# Design review: a minibinder against riboflavin synthase

This site on riboflavin synthase from Actinomycetes posed a problem of mixed chemistry: a binder had to cover a hydrophobic helical face while accommodating charged side chains and a polar loop beside it. All structures and binding outcomes here were computed, and none was backed by experiment.

Target sequence: MQGHIDGTATLLTVTPGGAWRVLRFSLPPEAAPLVTDKGSIAVDGVSLTVSAISPAEAPEQWFEVSLIPETLAATTLGGRAIGDRVNIETDILARHVERMLALRGVAEARA

Starting minibinder, 79 residues: SLHHNPAAFNLLLKYFPTLFNRVKRRPGISKRVIKAVGRDIISLFGGVDLAILDRVERDMIKRLGNDKKKIRRFFDIVR

Folding the sequences together gives this model.
């Protein structure tokens, strides 16, 4: 899948943990700066909290989400296999643009 | 580059409408700040190719047609 608005990710690993399941997804280069630890991300339309993110220096960027059984049963995420592609959507773009405007506004005022 | 990475181009198509909406809602943002932020956005993806701005502008006019004149002015500032 290609050319969509927010980008795509590949399911890399599924780790069972107690009552939860941890899913690790790749981060394509265009999305990696937009995803933060404990931030929000929509994966195939399901809004989730990022539970872990790759270190900045990692050559292959990734993020993880931890899903409770109710979410796995109620969404398509419970049926995903390693290698499946999912759409990702971030709301960080709006916050990023606001930050860029704020910093450039301050720099101009001080010049 | 950006022509060979459709996912990167799709992120530009989210960034520029986001910036445009902020500029439209806040007339006090200076042209120098608008230009600097527009160039910062392009730099996130490895450099400036003015042809990419033409493509982004055309897509925005198609999707946001009611604001065509404002979109053209916005891209004149960014260039």

Initially, binder helix 1 laid Y15, T18 and L19 along the target's helix between L93 and L101, while binder R22 and R26 paired with target E98. Binder helix 2 covered target M100 and R104 and reached E108. Each mutant was made from, and compared with, the working design, meaning the best one so far.

## The helical face and its borders

The first mutant modeled was A7K, and it appeared to impair binding. Binder A7 had only grazed target E30, and the mutant could not be placed reliably, so the contacts offered no explanation.

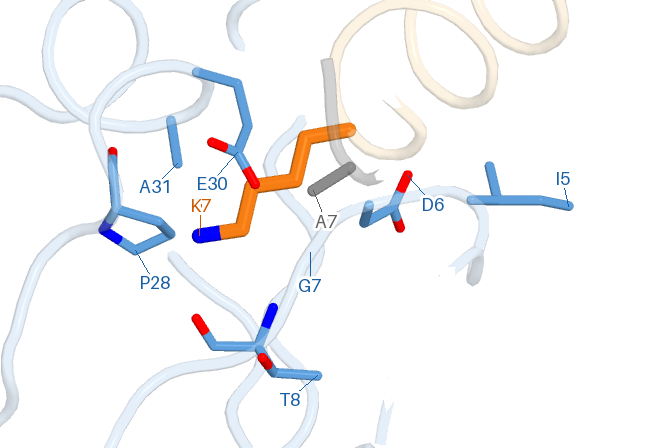
A7K overlaid on the earlier pose near target P28, E30 and A31, with the old side chain gray, the new one orange and target residues blue. Throughout, dashed lines are the polar contacts of just the one model drawn; the text goes by what most predictions agree on, which may be fewer bonds.

Y15F with R22K was a predicted setback. Binder Y15 had hydrogen-bonded to target H96, and R22 had formed a salt bridge with target E98. Phenylalanine lacks the hydroxyl and lysine has less reach than arginine, but without a dependable pose neither could be blamed.

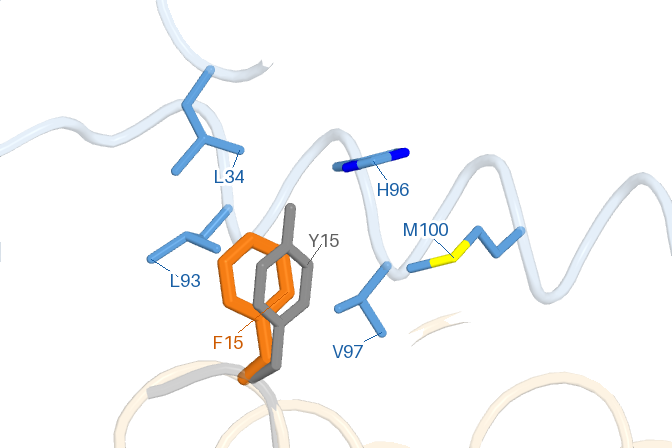
Y15F overlaid on the earlier pose, beside target L93, H96, V97 and M100.

V33E with F45W made the binder bind worse in the prediction. Binder V33 had rested against target R104 and E108, while F45 had no consistent contact. The mutant's placement was uncertain, though repulsion between the new glutamate and target E108 was plausible.

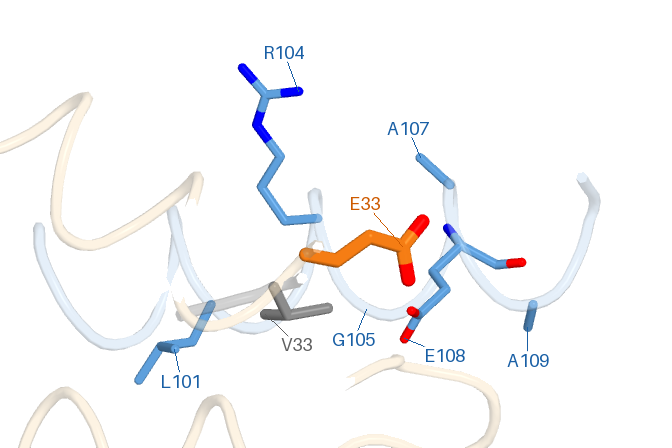
V33E overlaid on the earlier pose, near target R104 and E108.

R26Q with A36H was computed to be strongly affinity-reducing. Glutamine removed the charge that had paired with target E98, and histidine added bulk where alanine had met target R104. Either could have mattered, and no reliable pose emerged.

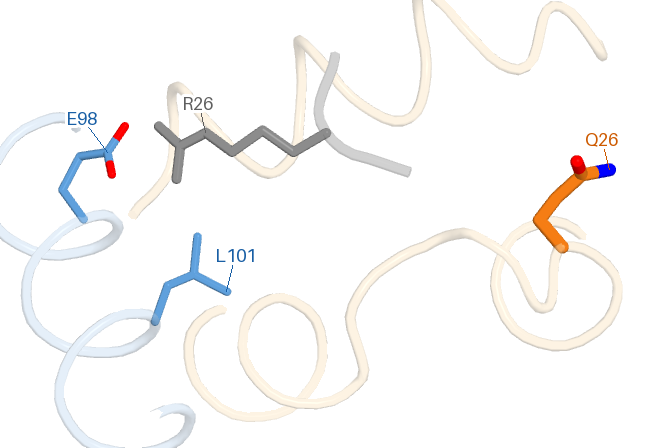
R26Q overlaid on the earlier pose, near target E98 and L101.

## The patch between target L34 and L101

Modeled next was L11A with R22F, which appeared to enhance binding. Binder position 11 lost its contact with target L34, while F22 traded the arginine's salt bridge for packing against target L34, T36, A94, V97, E98 and L101. The pose shifted, bringing binder T18 against target L93 and binder N21 to target T36 and the D37 backbone. The ring probably suited this largely nonpolar patch, although the two mutations were not separated. Both entered the working design.

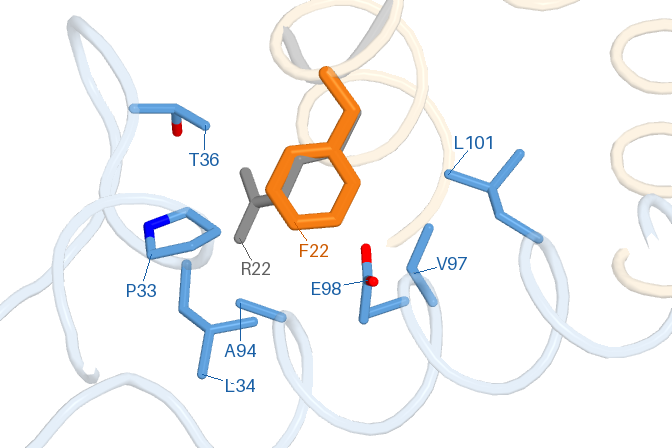
R22F, with the old binder overlaid on the new pose, among target L34, T36, V97 and E98.

F22I amounted to a neutral change in predicted binding and was not kept. Isoleucine reached only target V97 and L101. Hydrogen bonds to the target backbone at P33 and D37 disappeared, while binder R25 gained one at target A32, perhaps compensating.

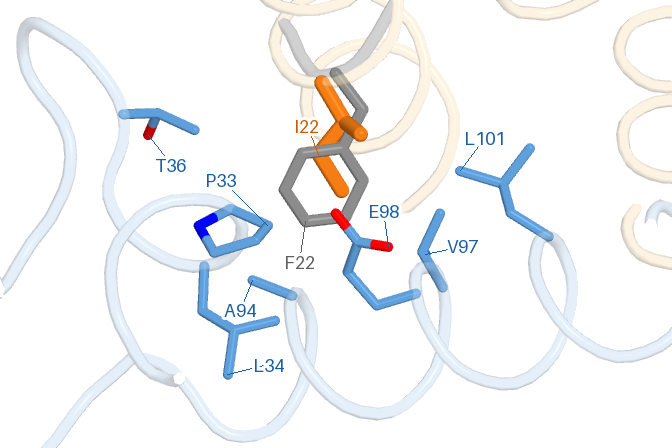
F22I among target L34, T36, V97 and L101.

K14Y with F22W made the binder bind far worse in the model. Binder K14 had lain against target L93. Losing its charge or forcing a larger ring into position 22 might have hurt, but the mutant had no trustworthy pose to examine.

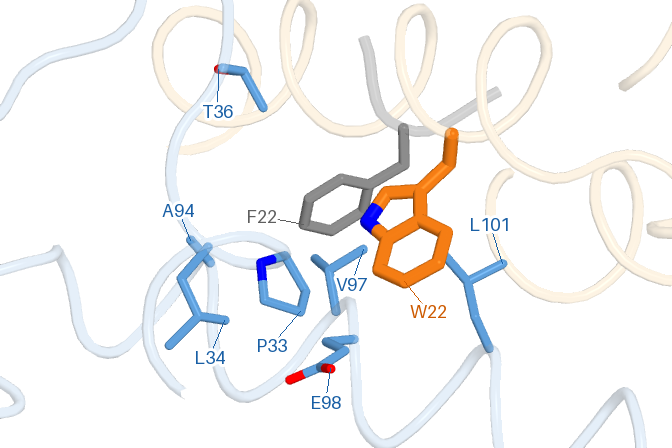
F22W among target L34, A94, V97 and L101.

## The rim around target T36 and K38

L64F was predicted to be strongly affinity-enhancing and joined the working design. At this binder loop position, both leucine and phenylalanine leaned on target K38. A flat ring may have covered the lysine's hydrocarbon stem better. The contacts did not explain the size of the gain, especially as binder N21 lost its hydrogen bond to target D37.

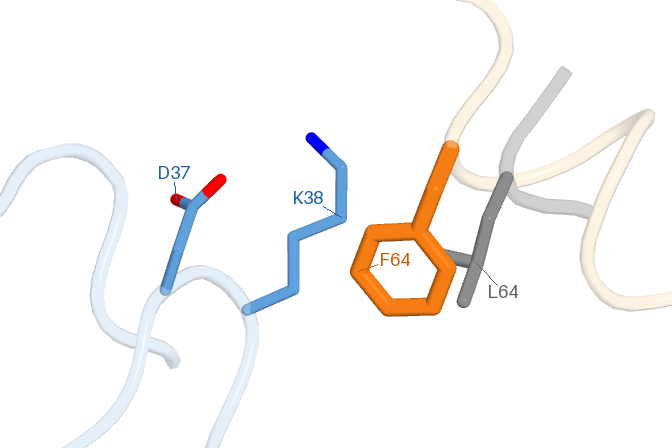
L64F beside target D37 and K38.

When K14R and N21Q were modeled together, they appeared to enhance binding, and both were carried forward. Their partners stayed the same: target L93 for position 14 and target T36 for position 21. The longer side chains may have fitted more comfortably, but no new contact accounted for the gain.

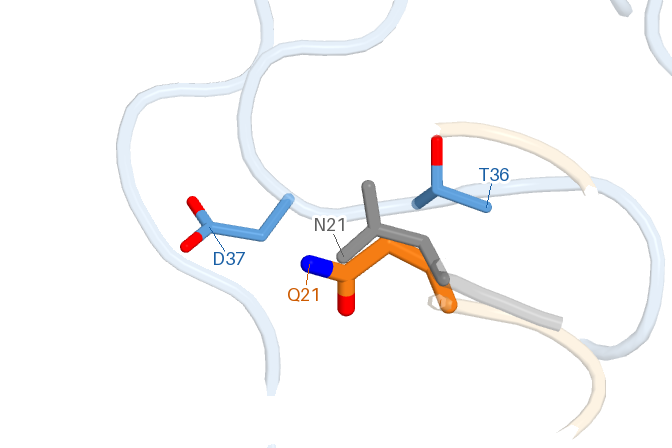
N21Q beside target T36 and D37.

For Q21H with R26Q, the prediction was a large setback. Binder H21 still touched target T36 and added a hydrogen bond to the V35 backbone, and binder R14 paired with target D91. However, Q26 lost both the salt bridge to target E98 and the hydrogen bond to the target's P33 backbone. Those losses probably outweighed the gains, consistent with the earlier mutant containing R26Q.

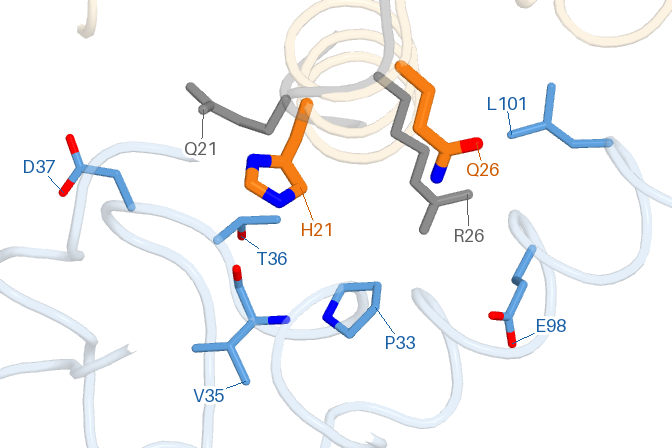
Q21H and R26Q with target P33, V35, T36 and E98.

## The stretch from target L93 to E98

F22I, tried on the updated working design, made predicted binding far worse. Isoleucine retained only target V97 from the ring's broad footprint, and binder R26 lost its hydrogen bond to target P33. The same mutation had been neutral earlier, so its cost apparently depended on the surrounding design. This time no new hydrogen bond offset the lost packing.

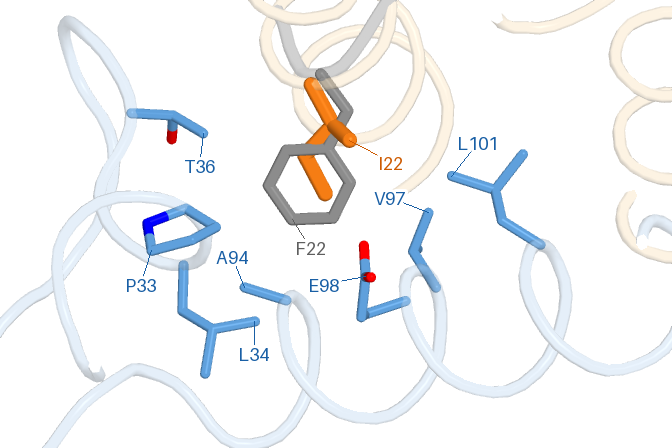
F22I with target P33, L34, V97 and L101.

R26T with R63M was computed to be strongly affinity-reducing. Binder M63 settled against target K38, which arginine had only brushed, but T26 reached neither target P33 nor E98. Threonine is short and uncharged, and the loss of R26 again seemed the likelier cause, though it was never tested alone.

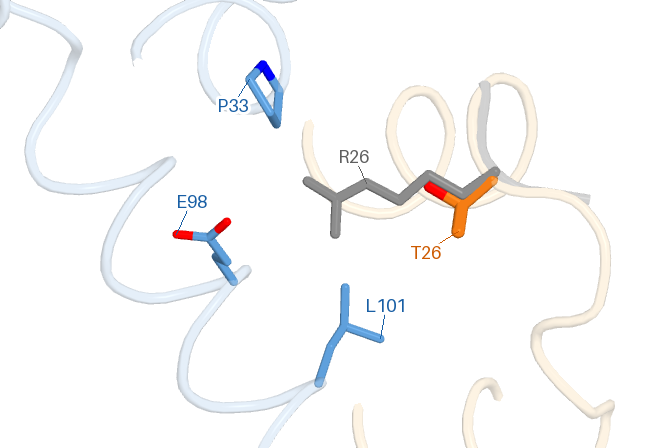
R26T near target P33, E98 and L101.

Modeled alone, R14I appeared to impair binding severely. Both side chains contacted target L93, so the contacts left the result unexplained. A long, positive side chain may have suited this spot, near acidic target D91, better than a branched hydrophobic one.

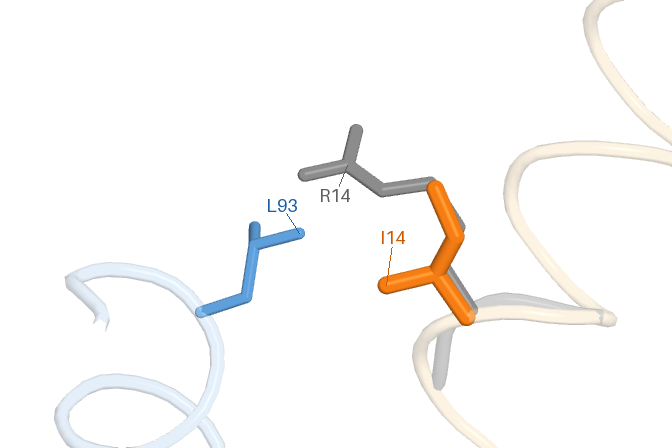
R14I beside target L93.

F22I with R63K came out as a large predicted setback. Binder position 63 still only skimmed target K38, whereas I22 kept just target V97 and E98, and binder R26 lost its bond to target P33. F22I alone had already produced a large drop in this design, so R63K was not needed to explain it.

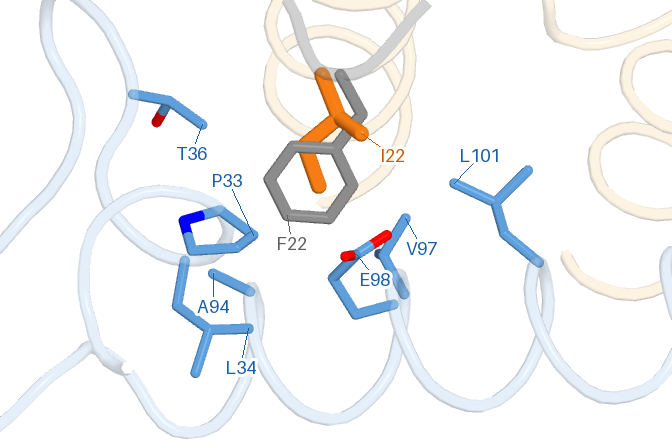
F22I with target P33, V97, E98 and L101.

R14K with F22R, restoring two starting residues, made the binder bind far worse in the prediction. Binder R22 regained its salt bridge to target E98 and bonded to the P33 backbone, but gave up target L34, T36, A94 and V97. Binder R26 lost its own bond to that backbone, K14 scarcely reached target L93, and F64 left target K38. The polar gains apparently could not replace the lost packing.

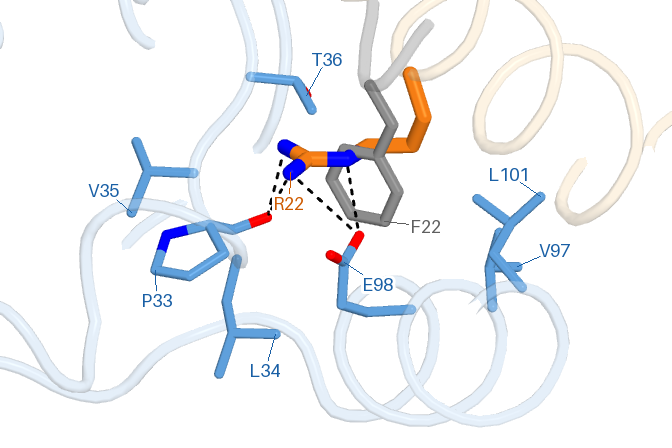
F22R among target P33, L34, V97 and E98.

T18F was predicted to be strongly affinity-reducing. The ring kept threonine's contacts with target L93, A94 and V97 and added T36 and D91, while binder R25 left target I53. A wider footprint did not mean a better fit: the ring may have crowded the interface or shielded the aspartate from water.

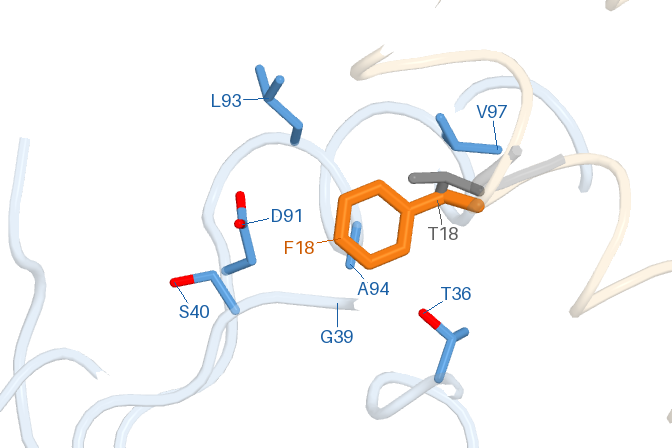
T18F among target T36, D91, L93, A94 and V97.

## The flanks at target R104 and T36

The model of V33I with D40S suggested impaired binding. Binder I33 kept valine's contacts with target R104 and E108, but S40 lost the aspartate's salt bridge to target R104. Binder R25, R26 and I29 also shed contacts. The missing charge pair was a plausible cause, though the extra bulk at position 33 could have contributed.

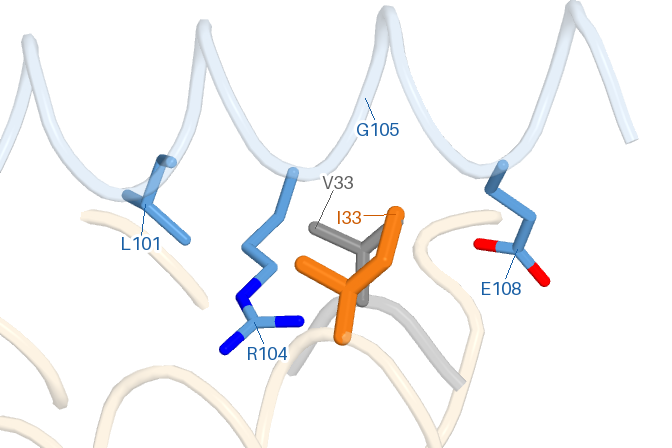
V33I near target L101, R104 and E108.

Q21Y with A36S was a predicted setback. Binder Y21 kept target T36 and added K38, while S36 met target R104 as alanine had. These contacts did not explain the decline, although serine's weaker preference for helices might have played a part.

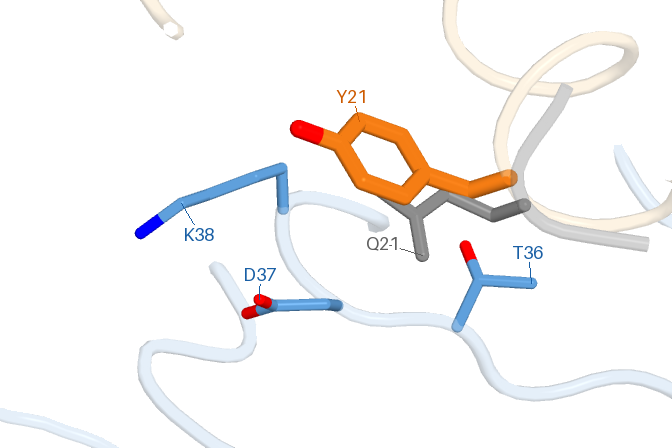
Q21Y beside target T36, D37 and K38.

## The whole interface

The best design carried L11A, K14R, N21Q, R22F and L64F. It had a confidently modeled interface and was predicted to bind far better than the starting design.

Final sequence: SLHHNPAAFNALLRYFPTLFQFVKRRPGISKRVIKAVGRDIISLFGGVDLAILDRVERDMIKRFGNDKKKIRRFFDIVR

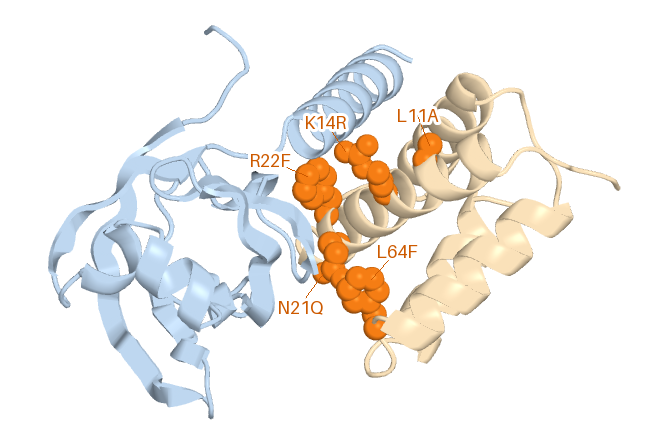
The final complex, with the target pale blue, the binder pale orange and side chains that differ from the start as orange spheres.

The predictions favored a nonpolar center, with phenylalanine at binder position 22 spanning the patch from target L34 to L101, beside a compact T18. Binder Y15, L19, V37 and I41 covered more of the helical face, though none was mutated alone. At the rim, the clearest preference was for phenylalanine at binder position 64, against target K38.

Around that center, the favored binder residues were long or charged: R14 beside target L93, R26 linking target E98 to the P33 backbone, Q21 at target T36, and D40 opposite target R104. Of these, only R14 was tested by a single mutation.

The predictions argued against a bulky ring at binder position 18, isoleucine at 14, replacing F22 in the final design, and combinations that removed the charge of R26 or D40.